# Designing a nanobody against a DUF433 domain-containing protein

The target is a DUF433 domain-containing protein from Apibacter.

Target sequence: MNIKIKEEYISTIIGYNGSALPLGKRNNEELIILAEIAHNSNSEMLKNFFEEFPSIEEIKEFKAQDFIQKVKNVRSTKKKSQS

Starting nanobody, numbered sequentially along its chain: QVQLVESGGGLVQAGGSLRLSCAASGRNNFIVAMGWFRQAPGKEREIVGAIVLFEDKTYYADSVRGRVTISRDYAQNTVYLQMNSLKPEDTAVYYCAASTDVGNIRLDSPDYYQYWGQGTQVTVSS

In silico complex, binder last:
């Protein structure tokens, strides 16, 4: 799943928990939170930031995949895998 | 940077009405919420009301509920505070505040807002 901000909003600064960064520099986790807020508020203004606004199902898939990756990273760090 | 300029303060008789304006300007900042706070002499700054701009959801403090209305002008990036049935206890400096933070919206908390105007005096005579 690719989360893309429209080019006209890449430089738009939005705050997230005390940080202030352009939308184009926000990571996927932060953009997913913005998309969730857009869904919950039904805000066309927020939805309009996205090139292709993610569906609720796409958000759930992203979160599930992110959780799986975090579990893999913890297991790899704990074993201190060597090449 | 967001800059806020309040206007519309002044002297008004009890029972009267007043409309405050707050114009926001700045480079490429998405303003999430704007709020009105007031501070009377010897008192702490307190919330009056606020609006979440992307959904027009409003909040009002209990002390003013039913007497104030927040509205906005999308074209001018301006919010208004209409105050009716004014009482001497509404006498205060009124501050406009703005937040760009979407992650943890707390409309009634001064700490949520990063940008503040200089304030406008409202005096309600008995």
């Amino acid at each position: 799943m690719n989360i893309k901000i429209k080019e006209e909003y890449i430089s738009t600064i939005i705050g997230y928990n005390g940080s202030a960064l352009p939308l184009g520099k926000r990571n996927n986790e932060e953009l997913i939170i913005l998309a969730e807020i857009a869904h919950n508020s039904n805000s066309e203004m927020l939805k309009n930031f996205f090139e292709e606004f993610p569906s609720i199902e796409e958000i759930k898939e992203f979160k599930a995949q992110d959780f799986i990756q975090k579990v893999k990273n913890v297991r790899s760090t704990k074993k201190k895998s060597q090449s | 940077q967001v800059q806020l300029v309040e206007s519309g303060g002044g002297l008004v008789q009890a029972g009267g009405s007043l409309r405050l304006s707050c114009a926001a300007s700045g480079r490429n900042n998405f303003i999430v919420a704007m709020g009105w706070f007031r501070q009377a002499p010897g008192k702490e700054r307190e919330i009056v009301g606020a609006i979440v701009l992307f959904e027009d959801k409003t909040y009002y403090a209990d002390s003013v509920r039913g007497r104030v209305t927040i509205s906005r002008d999308y074209a001018q990036n301006t919010v208004y505070l209409q105050m009716n049935s004014l009482k001497p206890e509404d006498t205060a400096v009124y501050y406009c505040a703005a937040s760009t933070d979407v992650g943890n919206i707390r409309l009634d908390s001064p700490d949520y807002y990063q940008y503040w105007g200089q304030g406008t005096q409202v005096t309600v005579s008995s």

Every structure and binding outcome here is computed, and nothing has been measured.

## Mutant 1

Q: What does N28→S/F30→T/F54→G do to the binder's CDR1 and CDR2 loops?

A: It is predicted to impair binding severely. In the starting design, our baseline, binder N28 and F30 form backbone hydrogen bonds with target I13. F30 rests against target I14, M45, L46 and F49, and binder F54 against target I37, S41 and L46. The mutant finds no reliable pose, plausibly because small residues cannot cover these largely hydrophobic surfaces.

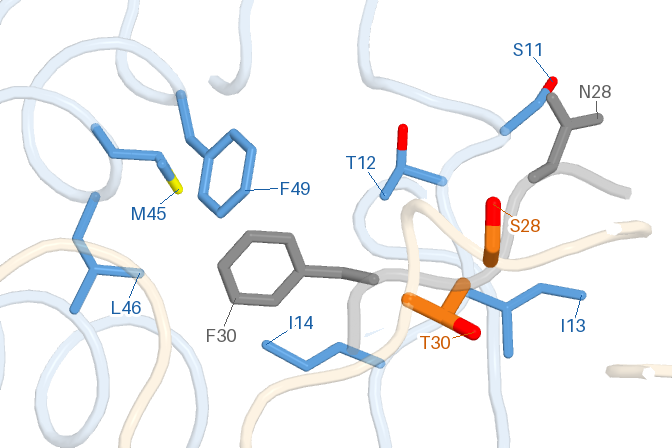
F30→T/N28→S overlaid on the baseline pose near target I13, I14 and F49, with old side chains gray, new ones orange and target residues blue. These views use one predicted model apiece and draw its polar contacts as dashes; only those that persist from model to model count as bonds in the text.

## Mutant 2

Q: How does F54→Y/D101→N/G103→K, spanning CDR2 and CDR3, fare?

A: The calculation strongly disfavors it. Baseline D101 hydrogen-bonds to the backbone of target N17 and G18, while binder G103 grazes target G15, Y16 and N17. Removing a negative charge and adding a positive one here may explain the lack of a dependable pose, but no mutation is isolated.

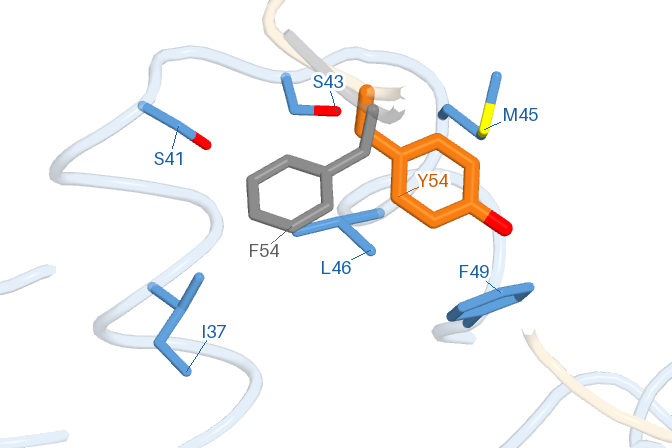
F54→Y overlaid on the baseline pose near target I37, S41 and L46.

## Mutant 3

Q: What follows from N29→Q/F30→Y/D101→T in CDR1 and CDR3?

A: A much weaker binder is expected, with no trustworthy pose. Tyrosine brings a hydroxyl to the nonpolar target patch that F30 occupies, and threonine may not reproduce D101's hydrogen bonds. Either could be responsible.

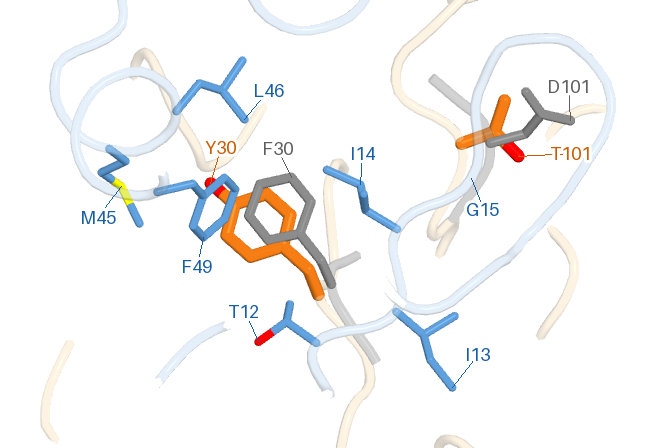
F30→Y/D101→T with target I14, G15, M45 and F49.

## Mutant 4

Q: What about N29→F alone, in CDR1?

A: It is predicted to improve binding and becomes the baseline. Binder N29 only brushed target I13, whereas phenylalanine packs against it, probably burying more hydrophobic surface. Elsewhere, binder N28 gains target S11 and binder V32 gains target I14. Binder F54 trades target I37 and its hydrogen bond to S43 for contact with M45, and binder E55 loosens from target S41.

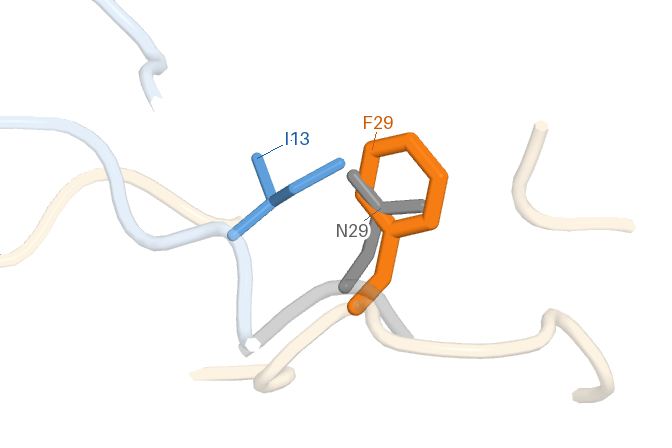
N29→F beside target I13.

## Mutant 5

Q: How does CDR1 respond to N28→D/F29→K/F30→Y?

A: The combination is predicted to be highly deleterious, and its placement is uncertain. Lysine replaces the ring against target I13, aspartate adds charge where N28 met target S11, and position 30 gains a hydroxyl. Together they may make the loop too polar.

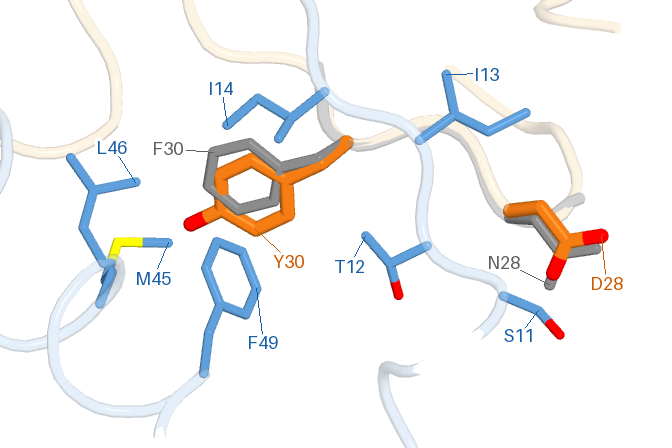
F30→Y/N28→D near target S11, I13, I14 and F49.

## Mutant 6

Q: What happens with N28→G/E55→D/D108→Y, one mutation in each CDR?

A: It is expected to hurt considerably, and no convincing complex emerges. Of the replaced binder residues, only N28 has firm contacts, with target S11 and I13. Glycine may loosen that stretch of backbone, though the other mutations cannot be excluded.

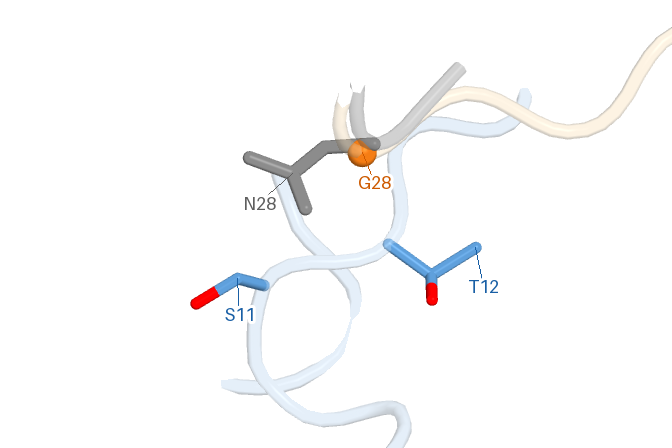
N28→G near target S11 and T12.

## Mutant 7

Q: What does T100→D do in CDR3?

A: This single mutation is strongly disfavored by the calculation, leaving no reliable pose. Binder T100 pairs its backbone with target G15, a bond aspartate could also make, so the contacts do not explain the result. Perhaps threonine's branched side chain supports an extended backbone, or charge is costly here.

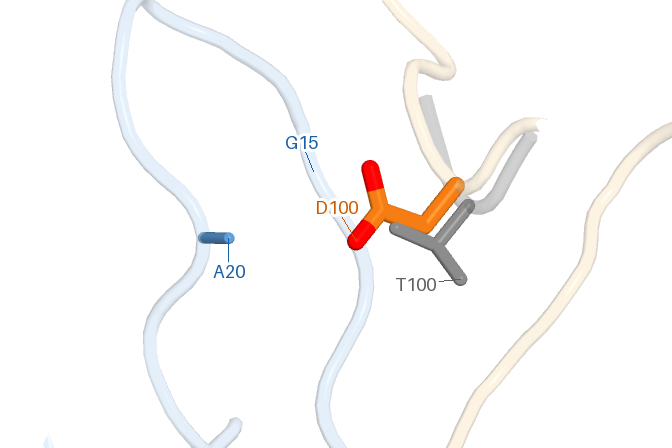
T100→D overlaid on the baseline pose near target G15 and A20.

## Mutant 8

Q: How does N28→H/E55→Y, in CDR1 and CDR2, compare?

A: It is expected to be a weaker binder. Binder H28 keeps asparagine's contacts with target S11 and I13, and binder Y55 packs on target S41, which glutamate only skimmed. These contacts offer no explanation for the decline.

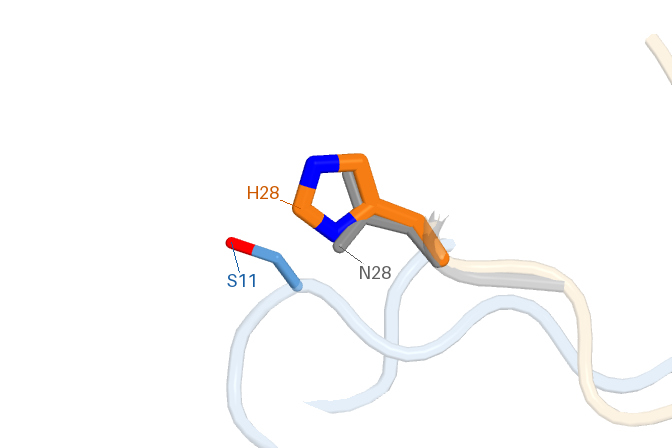
N28→H beside target S11.

## Mutant 9

Q: What is the effect of F29→Y/E55→D/S109→D, across all three CDRs?

A: It is predicted to be neutral, so the baseline stays. Binder Y29 covers target I13 as phenylalanine did, suggesting room for a hydroxyl. Binder D55 settles against target S41, and position 109 makes no lasting contact before or after.

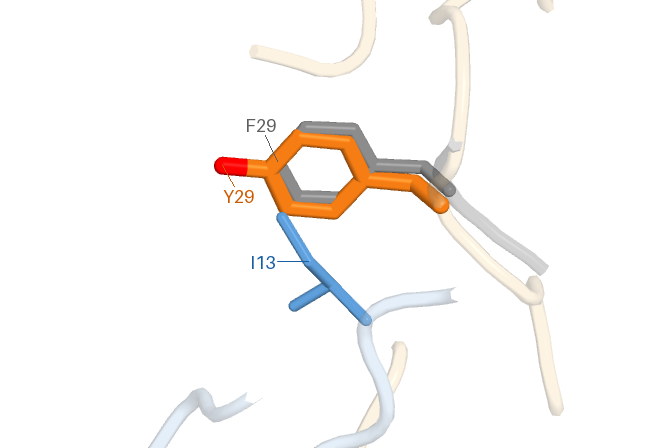
F29→Y beside target I13.

## Mutant 10

Q: And F29→Y/F54→Y, in CDR1 and CDR2?

A: Predicted binding is essentially unchanged, and the baseline stays. Binder Y29 again meets target I13. Binder Y54 keeps target S43, M45 and L46, adds I37 and S41, and hydrogen-bonds through its backbone to S43. Extra contacts need not bring a predicted gain.

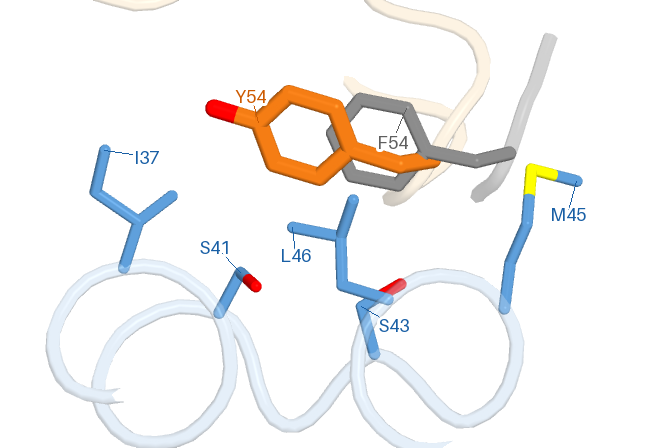
F54→Y among target I37, S41, S43, M45 and L46.

## Mutant 11

Q: What does F29→Y/F54→Y/V102→I do, extending into CDR3?

A: It is expected to help and becomes the baseline. It differs from mutant 10 only by V102→I, which points to the isoleucine. Binder I102 retains valine's packing on target I14 and I37 and its backbone bond with G15, but exchanges Y16 for L46. The extra carbon probably fills the hydrophobic space between target strand and helices better.

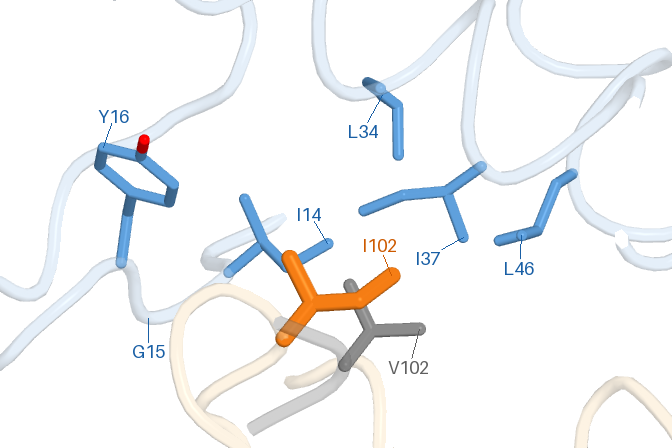
V102→I among target I14, L34, I37 and L46.

## Mutant 12

Q: How does Y54→Q/D101→Q/N104→Q in CDR2 and CDR3 fare?

A: It is predicted to impair binding sharply, with no dependable pose. The binder gives up its ring against target I37 and L46, and both D101 and N104, which hydrogen-bond to target N17, grow longer. Lost packing or disturbed bonding could each contribute.

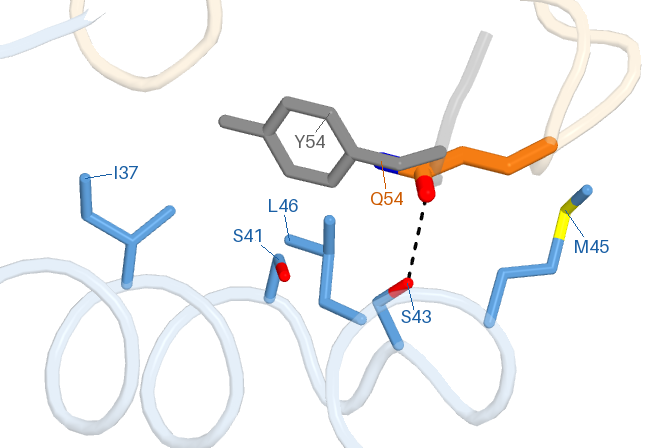
Y54→Q near target I37, S41, S43 and L46.

## Mutant 13

Q: What about P110→E in CDR3?

A: The calculation is indifferent, and the baseline stays. Neither proline nor glutamate touches the target consistently, which probably explains the tolerance.

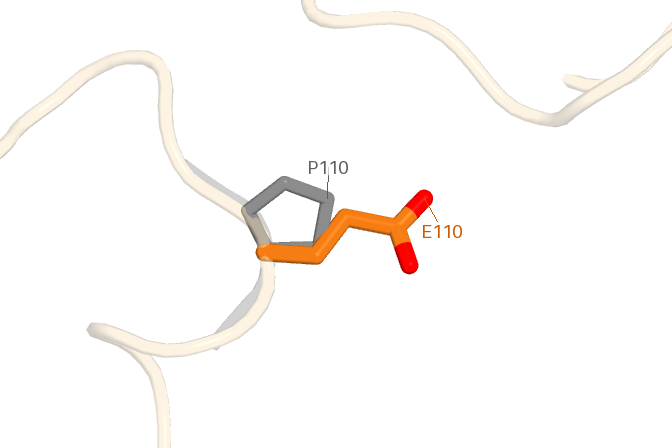
P110→E, with no target residue near enough to draw.

## Mutant 14

Q: What comes of N28→L/Y54→Q in CDR1 and CDR2?

A: It is expected to hurt badly, and the binder cannot be placed reliably. Glutamine again removes the ring from target I37 and L46, a plausible cause, although leucine might also disturb the backbone bond between binder position 28 and target I13.

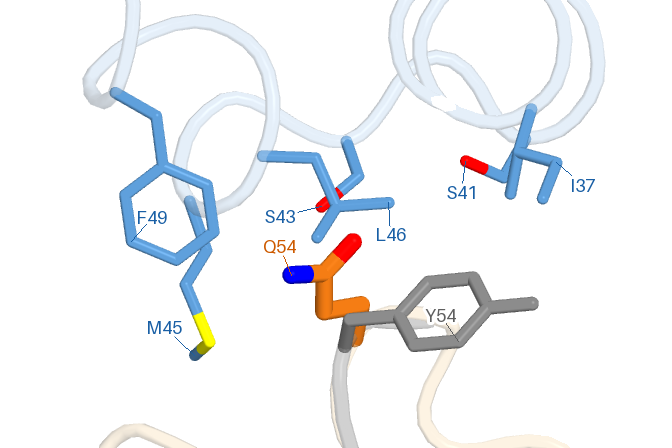
Y54→Q overlaid on the baseline pose near target I37, M45 and L46.

## Mutant 15

Q: How does N28→S/F30→V in CDR1 compare?

A: A far weaker binder is expected. Both positions keep their backbone bonds with target I13, but binder V30 reaches only target I14, giving up M45, L46 and F49. Binder Y54 also loses target I37. Valine seems too short to span the patch, though serine may share responsibility.

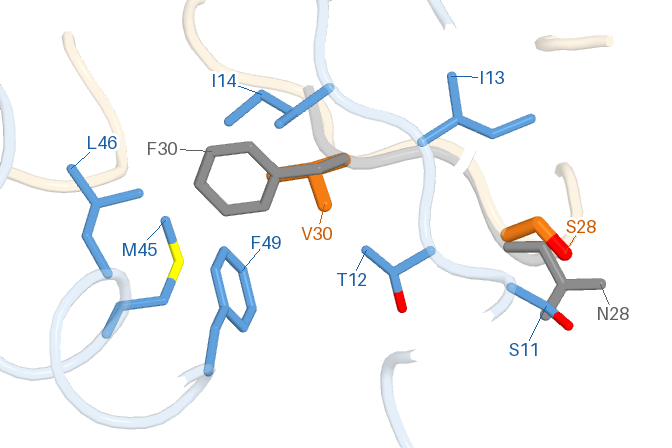
F30→V/N28→S near target I13, I14, M45, L46 and F49.

## Mutant 16

Q: What does N28→H/G103→L do in CDR1 and CDR3?

A: It is predicted to be beneficial and becomes the baseline. Binder L103 packs against target Y16 and N17, which glycine scarcely reached. Binder H28 adds contact with target S11 while keeping its backbone bond to I13. Leucine's added nonpolar surface is an appealing explanation, since histidine also appeared in the disfavored mutant 8, but neither is tested alone.

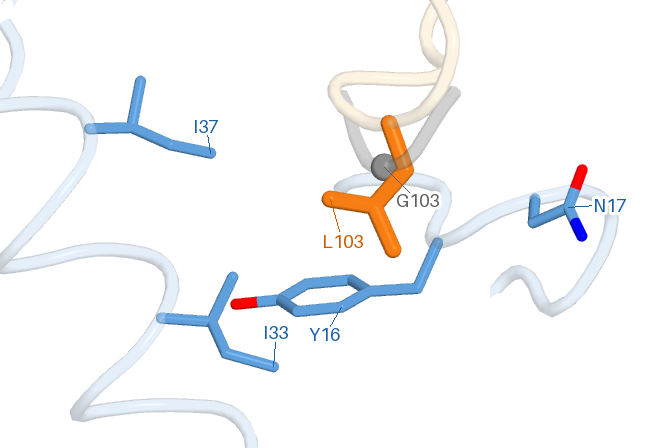
G103→L near target Y16, N17, I33 and I37.

## Mutant 17

Q: What follows from Y54→D/N104→D in CDR2 and CDR3?

A: The calculation disfavors it heavily and yields no trustworthy pose. Aspartate replaces the binder's ring beside hydrophobic target I37 and L46, and a second charge replaces the amide bonded to target N17. Either change may be costly.

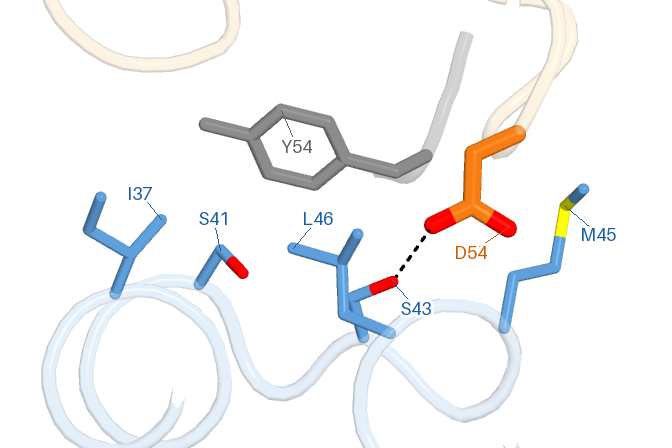
Y54→D near target I37, S41, S43 and L46.

## What this target wants

Mutant 16 is the best design overall. It carries N28→H/N29→Y/F54→Y/V102→I/G103→L, has a confidently modelled interface, and is expected to bind much more strongly than the starting nanobody.

Final sequence: QVQLVESGGGLVQAGGSLRLSCAASGRHYFIVAMGWFRQAPGKEREIVGAIVLYEDKTYYADSVRGRVTISRDYAQNTVYLQMNSLKPEDTAVYYCAASTDILNIRLDSPDYYQYWGQGTQVTVSS

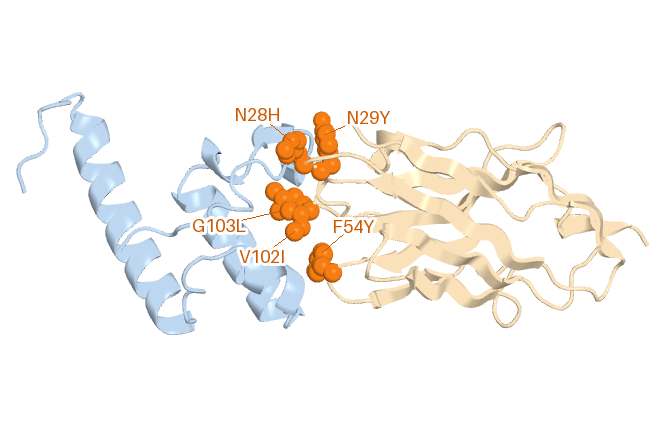
The final complex, with the target pale blue, the binder pale orange and side chains that differ from the start as orange spheres.

The predictions favor backbone pairing along the target's strand, reinforced by hydrophobic packing. Binder positions 28 and 30 hydrogen-bond with target I13, and positions 100 and 102 with target G15.

For side chains, they favor an aromatic ring at binder 29 over target I13, and phenylalanine at 30 against target I14, M45, L46 and F49. Either phenylalanine or tyrosine suits binder 54, beside target L46. Isoleucine is preferred to valine at 102, and leucine at 103, against target Y16, is favored in combination with H28. They also support keeping binder T100, along with D101 and N104, which hydrogen-bond to the target's loop at N17. Binder positions 109 and 110 appear tolerant.

The clearest single mutation to avoid is T100→D. The predictions also argue against replacing F30 or D101, or putting small or polar nonaromatic residues at 54, although that evidence comes entirely from combined mutations.